# Mutating a nanobody against an IS30 family transposase

The starting design is a nanobody that sets its three CDR loops and nearby framework against a largely helical patch of an IS30 family transposase from Mycoplasmopsis bovis. Every structure and binding verdict here comes from computation, not experiment.

Target sequence: CAFSLNLDILPYKSNGKYGSRTTVKHETKKKTIGKLITERPESVNLRLNDNDYEMDTVIGLRSDNYCILTLINRKSRMFYCTLSRRNAKAIKENLEKLIKDNNLVIDTLTIDNGSENYKLPEIESIKEIFHCHPYSSSEKGSIENAHRLLRRYIPKGKSIDKYVGQNLKPIADFINSHPRIYKGVSGFKCAKQMQ

Starting nanobody: QVQLVESGGGLVQPGGRLRLSCAASGFTDDNNSMQWYRQSPGTERELVAAILREPELTDYGDSVKGRFTISRDNAKTTVYLEMNSLKPEDTATYYCSAFISEKRYWGRGTQVTVSS

Backbone model:
């Protein structure tokens, strides 16, 4: 569940009641990655803070050894990506590299509860991790557009393994060149860079 | 210093065509993402077309898809926008843009007016 959490604009989803009832019925012995998305502060849900991120992966073929790790800023919509093997150690290491290479500060990270993410809490520089439920459709525009542009390069059902060794930064720049502009909240430095 | 200089704007009849050019200089990397944007008074600036040389990628705004074509010369210093089947709604100031490592650069713009 990348970015489409729980209809931030629908009050009944944002107050945590839905998620809390669902998760309270599970045994406490099961491990989850971070906190439930229903515990995510309202300021994060409303995209008010500069350092709130979502992470997702883009898969080519089920048989691929690699995926594309994607990271997007919830407020600015700035998009980052890199190749990664599809295991927890690699996902952790490649996220650490994205953070370092782009000088990112991550206060919160929202992820799905996939097994490849279980090492992400070991990254000390990330203050808080939330995992989401799959049924949110709000706020899909920016991340869906970024993934749509990425998929023009890597179409659905085509192998990602053939890109091993390639630098994906030019593609990230291309994606970031497209407006995901809401006035005052865009990750693009477009209109306010004029004059 | 990065510089983007647009040319080729003007007045044209509906159904007509124009070709805009953007001369780019001052970049240290020749694989920059380049775009055309447009803006009418009182509106937000909107993406018209985008191009990346390597890998070769293009994209278009929904309202111009099929009518406009973005391209690049072999020397990688000029980006073009071929505009066909122009409509009054295409009237705007057109801006060349480059986006590199989280920084956007703009040209001064060239006016396109589509009117009877």
């Amino acid at each position: 569940c990348a970015f489409s959490l729980n209809l931030d604009i629908l009050p009944y989803k944002s107050n945590g009641k839905y998620g809390s009832r669902t998760t309270v019925k599970h045994e406490t012995k099961k491990k989850t990655i971070g906190k439930l998305i229903t515990e995510r502060p309202e300021s994060v849900n409303l995209r008010l803070n500069d350092n709130d991120y979502e992470m997702d992966t883009v898969i080519g073929l089920r048989s691929d050894n690699y995926c594309i790790l994607t990271l997007i800023n919830r407020k600015s919509r700035m998009f980052y990506c890199t190749l990664s093997r599809r295991n927890a150690k690699a996902i952790k290491e490649n996220l650490e590299k994205l953070i370092k290479d782009n000088n990112l500060v991550i206060d919160t990270l929202t992820i799905d509860n996939g097994s490849e993410n279980y090492k992400l809490p070991e990254i000390e520089s990330i203050k808080e991790i939330f995992h989401c439920h799959p049924y949110s459709s709000s706020e899909k525009g920016s991340i869906e557009n970024a993934h749509r542009l990425l998929r023009r390069y890597i179409p659905k059902g085509k192998s990602i393994d053939k890109y091993v060794g390639q630098n994906l930064k030019p593609i990230a720049d291309f994606i970031n060149s497209h407006p995901r502009i809401y006035k005052g909240v865009s990750g693009f430095k477009c209109a306010k860079q004029m004059q | 210093q990065v510089q983007l200089v647009e040319s080729g704007g003007g007045l044209v009849q509906p159904g007509g065509r124009l070709r805009l050019s953007c001369a780019a200089s001052g970049f240290t990397d020749d694989n920059n993402s380049m775009q055309w944007y447009r803006q009418s008074p009182g509106t937000e600036r909107e993406l018209v077309a985008a191009i990346l040389r390597e890998p070769e990628l293009t994209d278009y705004g929904d309202s111009v898809k099929g009518r406009f074509t973005i391209s690049r010369d072999n020397a990688k210093t000029t980006v073009y926008l071929e505009m066909n089947s122009l409509k009054p709604e295409d009237t705007a100031t057109y801006y060349c843009s480059a986006f590199i490592s989280e920084k956007r650069y703009w040209g001064r713009g060239t006016q396109v007016t589509v009117s009877s």

Numbering runs sequentially along each chain. In CDR2, A50, L52, P55 and L57 cover a hydrophobic patch formed by target Y153, P170, I171 and F174, while D59 pairs with target R152. Binder S33, Q35, Y37 and R104 hydrogen-bond to target S177, and F99 of CDR3 rests alongside.

## Trial 1: E to K at position 102

Would this variant bind more weakly than the starting design, or more strongly? Probably neither; the predictions are roughly equal.

In CDR3, E102 contacts target M78 and hydrogen-bonds to target Y80. Lysine keeps only the M78 contact, suggesting that the hydrogen bond contributes little. The starting sequence remains the working design.

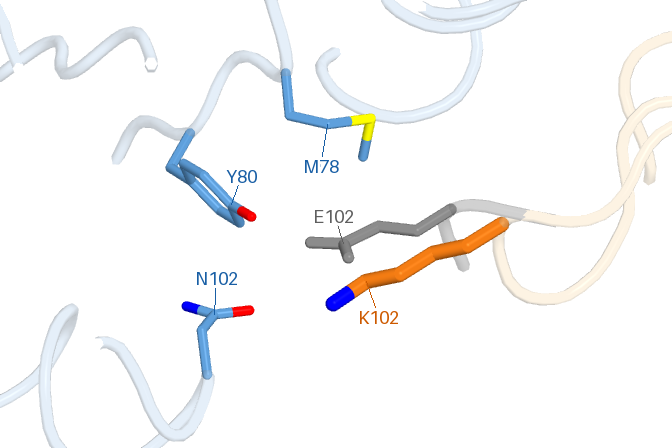
E (gray) to K (orange) at position 102, with target M78, Y80 and N102 in blue. These views use one predicted model apiece and draw its polar contacts as dashes; the text counts only contacts that most of the models share.

## Trial 2: I to Y at position 100

Where does this variant stand relative to the working design? Level with it in predicted binding.

I100 in CDR3 only grazes target D173, and tyrosine finds no lasting partner. Elsewhere, binder Y37 gains contact with target F188 while binder E102 fits less closely against target Y80. Isoleucine stays.

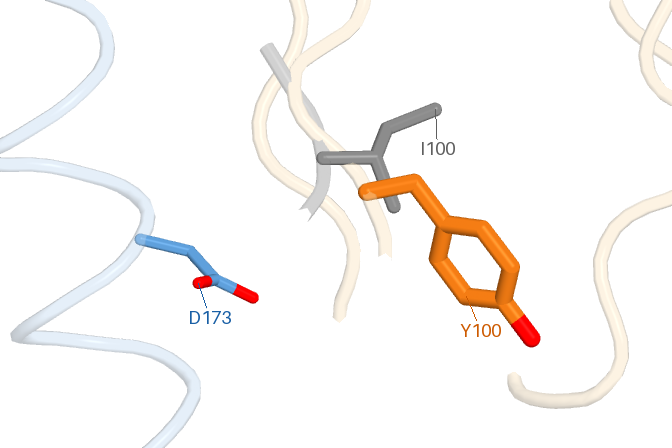
I to Y at position 100, with target D173.

## Trial 3: P to W at position 55

How does binding shift, if at all, with tryptophan here? It is predicted to shift sharply downward.

P55 in CDR2 rests against target I171. The variant cannot be placed reliably, so its contacts are unknown. Tryptophan may be too bulky, or the loop may need proline's rigidity. Proline stays.

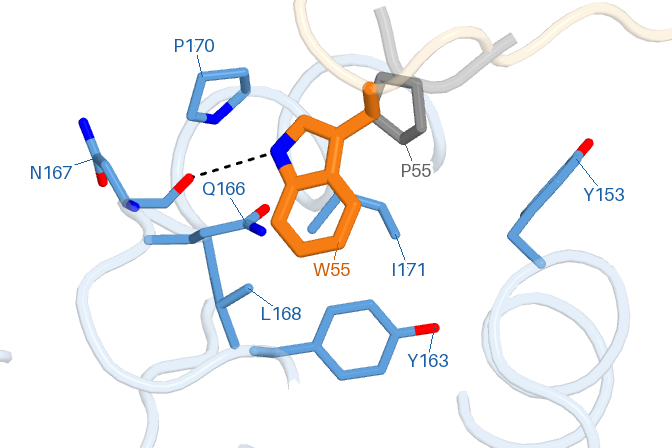
P to W at position 55, with target residues including Y153, P170 and I171.

## Trial 4: L to I at position 57

Is binding lower or higher after this mutation? Neither; it is computed to be essentially the same.

Both side chains lie against target Y153 and F174. Isoleucine also reaches target R152, while binder P55 loses target I171. This CDR2 site appears to accept either hydrophobic shape, and leucine is kept.

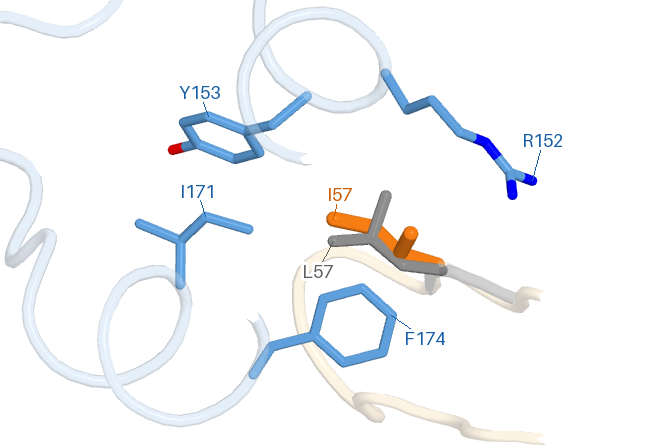
L to I at position 57, with target R152, Y153, I171 and F174.

## Trial 5: S to R at position 101

What does arginine here do to the strength of the complex? Nothing notable, as modelled.

S101 in CDR3 skims target K169 and D173. Arginine could in principle pair with the aspartate, but forms no consistent contact. Serine stays.

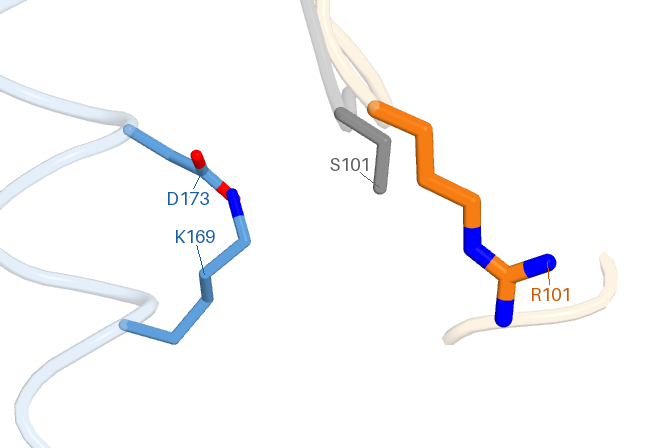
S to R at position 101, with target K169 and D173.

## Trial 6: L to G at position 52

Is this variant better, worse or tied? Far worse in predicted binding.

L52 in CDR2 covers target P170, I171 and F174. With glycine, no dependable arrangement emerges. Removing the side chain probably uncovers this hydrophobic patch and may loosen the loop. Leucine stays.

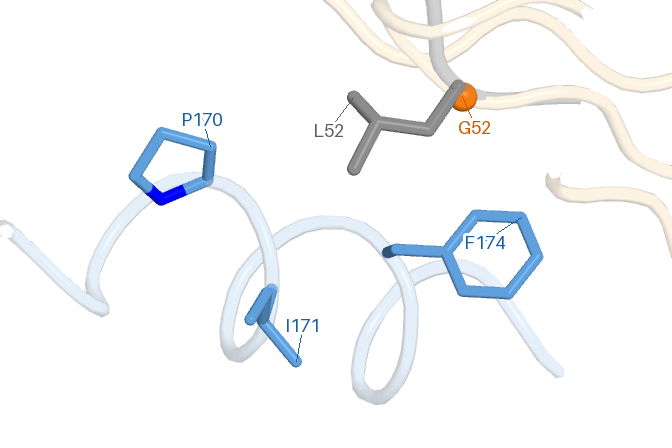
L to G at position 52, superimposed on the earlier design's pose, with target P170, I171 and F174.

## Trial 7: L to P at position 57

Would proline here make binding weaker or stronger? Much weaker, according to the prediction.

Leucine's contacts with target Y153 and F174 give way to an uncertain placement of the nanobody. Since isoleucine is tolerated, proline's shorter reach or restricted backbone is the likely problem. Leucine stays.

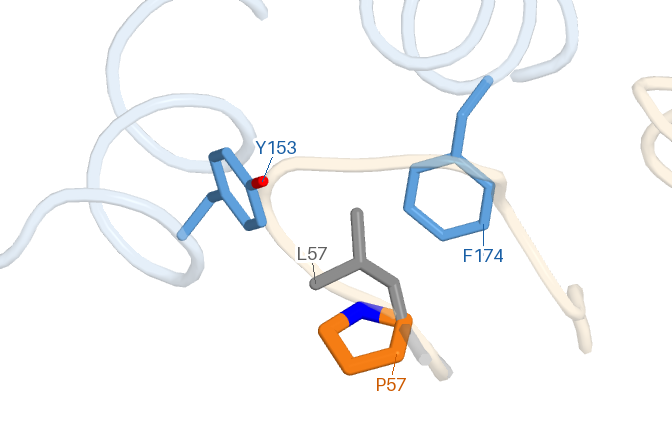
L to P at position 57, superimposed on the earlier design's pose, with target Y153 and F174.

## Trial 8: L to I at position 52

Where does this variant stand against the working design? Far behind in computed binding.

Isoleucine is just as large and hydrophobic, yet yields no trustworthy complex. Together with the glycine result, this suggests that the fit against target P170, I171 and F174 depends on leucine's particular shape. Leucine is retained.

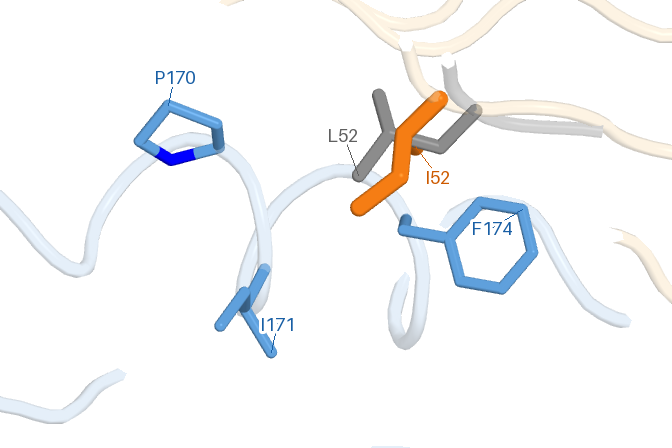
L to I at position 52, with target P170, I171 and F174.

## Trial 9: F to Y at position 99

How does binding shift, if at all, with tyrosine here? It is predicted to shift upward.

In CDR3, F99 lies against target M78, D173, N176 and S177. Tyrosine keeps all but M78. Its hydroxyl may suit these polar surroundings, but no new hydrogen bond is seen for it, so its contacts leave the gain unexplained. Y99 enters the working design.

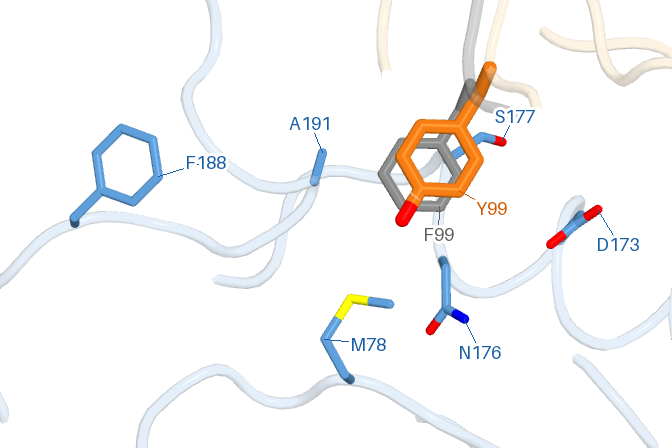
F to Y at position 99, with target M78, D173, N176, S177, F188 and A191.

## Trial 10: Y to L at position 99

Is binding lower or higher after this mutation? Much lower, as modelled.

Tyrosine spans target D173, N176 and S177, whereas the leucine variant finds no convincing placement. A broad aromatic ring probably covers this stretch of helix in a way a smaller, branched chain cannot. Tyrosine stays.

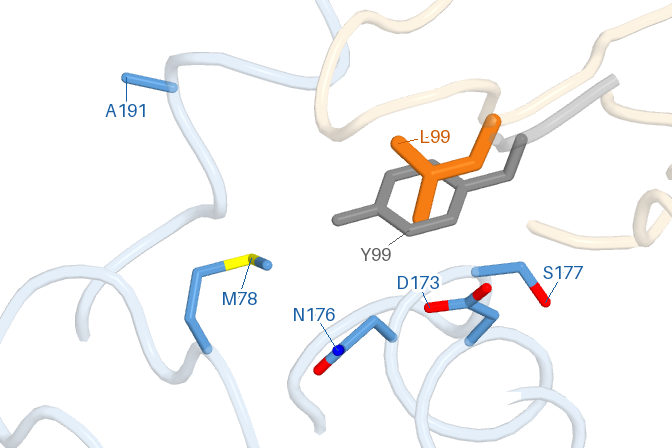
Y to L at position 99, with target M78, D173, N176, S177 and A191.

## Trial 11: S to V at position 33

What does valine here do to the complex? It is predicted to strengthen it.

S33 in CDR1 touches target F174 and hydrogen-bonds to target S177. Valine gives up that bond but nestles against target D173, F174 and S177. Binder Q35 gains a hydrogen bond to the S177 backbone, while binder R104 sits less snugly against S177. Filling the space apparently outweighs losing the hydroxyl. V33 joins Y99 in the working design.

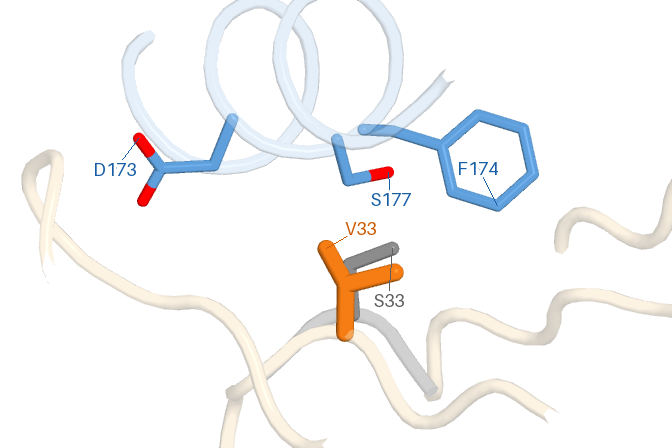
S to V at position 33, with target D173, F174 and S177.

## Trial 12: E to G at position 102

Is this variant better, worse or tied? Tied in predicted binding.

Glycine loses the contact with target M78 and the hydrogen bond to target Y80, and merely brushes target Q195. As with lysine, glutamate's interactions appear dispensable. The working design keeps E102.

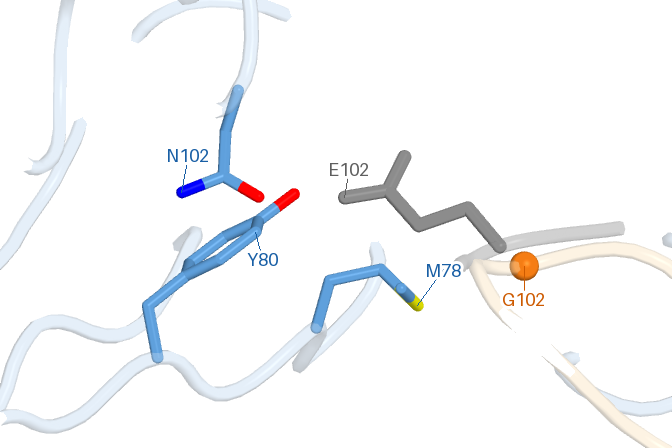
E to G at position 102, with target M78, Y80 and N102.

## Trial 13: I to V at position 51

Would this variant bind more weakly or more strongly? Probably neither; the computed outcomes are about equal.

Either residue at this CDR2 position makes only glancing contact with target F174, so shortening the side chain presumably costs the interface little. Isoleucine stays.

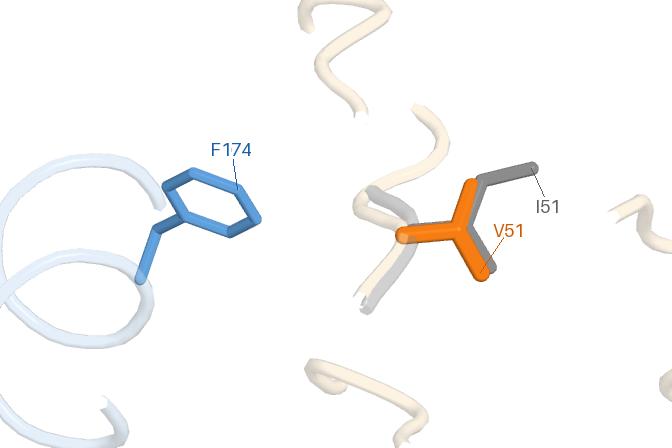
I to V at position 51, with target F174.

## Trial 14: Y to K at position 99

Where does this variant stand relative to the working design? Far behind in predicted binding.

Tyrosine's fit against target D173, N176 and S177 is replaced by a salt bridge to D173, with the like-charged target K169 close by. The nanobody shifts: its V33 loses target S177, its S101 loses a backbone hydrogen bond to target D173, and its E102 leaves target M78 to pair with K169, near the similarly negative D173. New salt bridges seemingly cannot replace the aromatic ring. Tyrosine stays.

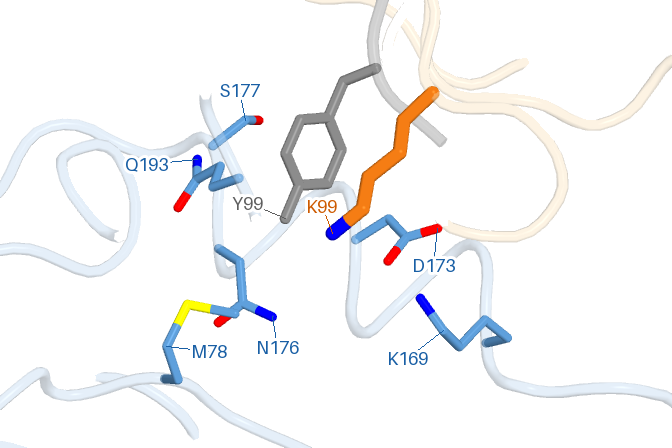
Y to K at position 99, with target M78, K169, D173, N176, S177 and Q193.

## Trial 15: R to Y at position 104

How does binding shift, if at all, with this mutation? No real shift is predicted.

Tyrosine preserves this CDR3 position's hydrogen bond to the backbone of target S177 and adds close contact with target S177 and M194. Binder S101 loses its backbone bond to target D173, perhaps offsetting the gain. Arginine stays.

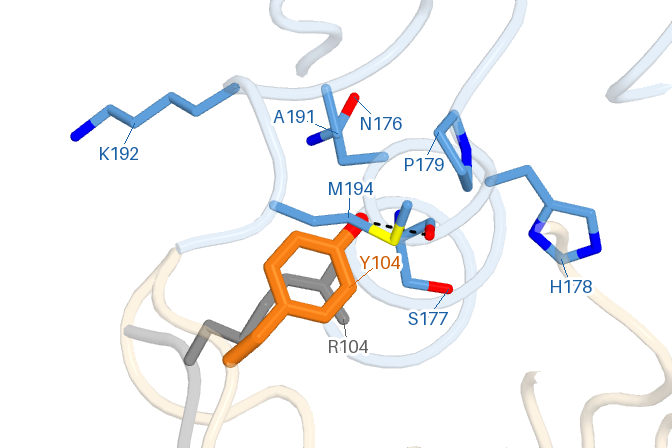
R to Y at position 104, with target residues including N176, S177, H178 and M194.

## Trial 16: I to R at position 100

Is binding lower or higher with arginine here? Neither; it is expected to be essentially unchanged.

Like isoleucine, arginine hardly reaches target D173, although binder S101 gains a hydrogen bond to target K169. With tyrosine also making little difference, position 100 looks peripheral. Isoleucine stays.

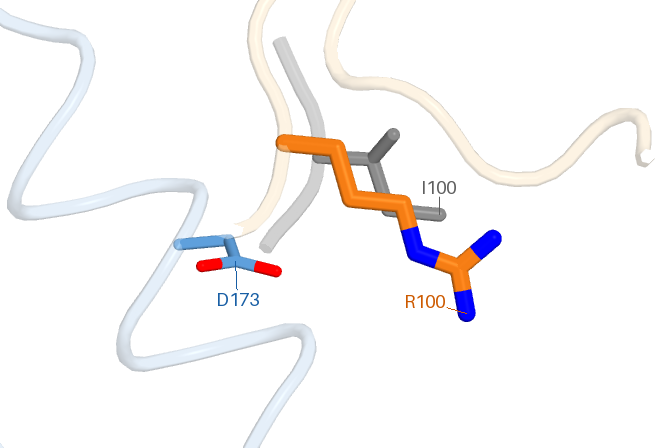
I to R at position 100, with target D173.

## Trial 17: D to L at position 59

Is this variant better, worse or tied? Far worse in modelled binding.

D59 in CDR2 forms a salt bridge with target R152, hydrogen-bonds to target H178 and touches target F174. Leucine can make neither polar interaction. The nanobody adopts a different pose, with L59 against target Y153, P170, I171 and F174, which suggests that aspartate helps set its orientation. Aspartate stays.

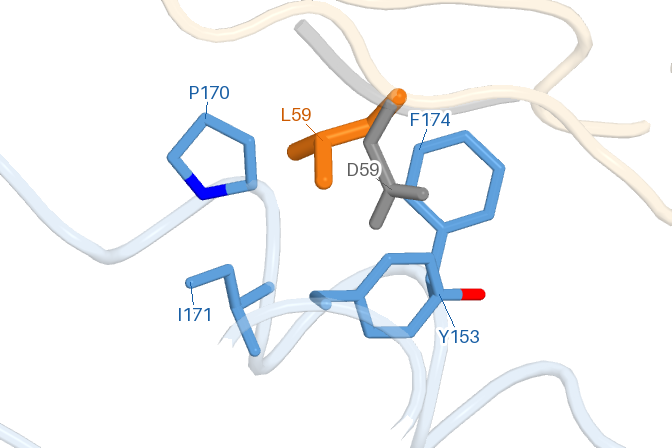
D to L at position 59, with the old binder superimposed on the new pose beside target Y153, P170, I171 and F174.

## What this target wants from a binder

The best design carries S to V at position 33 and F to Y at position 99. It is predicted to bind far better than the start, with a confidently modelled interface.

Final nanobody: QVQLVESGGGLVQPGGRLRLSCAASGFTDDNNVMQWYRQSPGTERELVAAILREPELTDYGDSVKGRFTISRDNAKTTVYLEMNSLKPEDTATYYCSAYISEKRYWGRGTQVTVSS

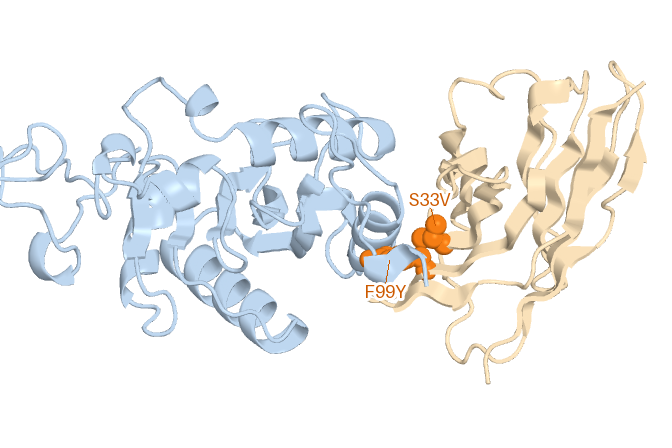
The whole final complex, with the target pale blue, the binder pale orange and side chains that differ from the start as orange spheres.

The predictions favor a close fit around the target helix from P170 to S177. On the binder, that means an aromatic ring at position 99, preferably tyrosine, and a compact hydrophobic valine at 33, while Q35, Y37 and R104 hydrogen-bond to target S177. In CDR2 they favor leucine at 52, proline at 55, leucine or isoleucine at 57, and aspartate at 59 facing target R152 and H178.

They disfavor leucine or lysine at 99, glycine or even isoleucine at 52, tryptophan at 55, proline at 57 and leucine at 59. Binder positions 51, 100, 101, 102 and 104 tolerate the mutations tried, with no clear predicted gain.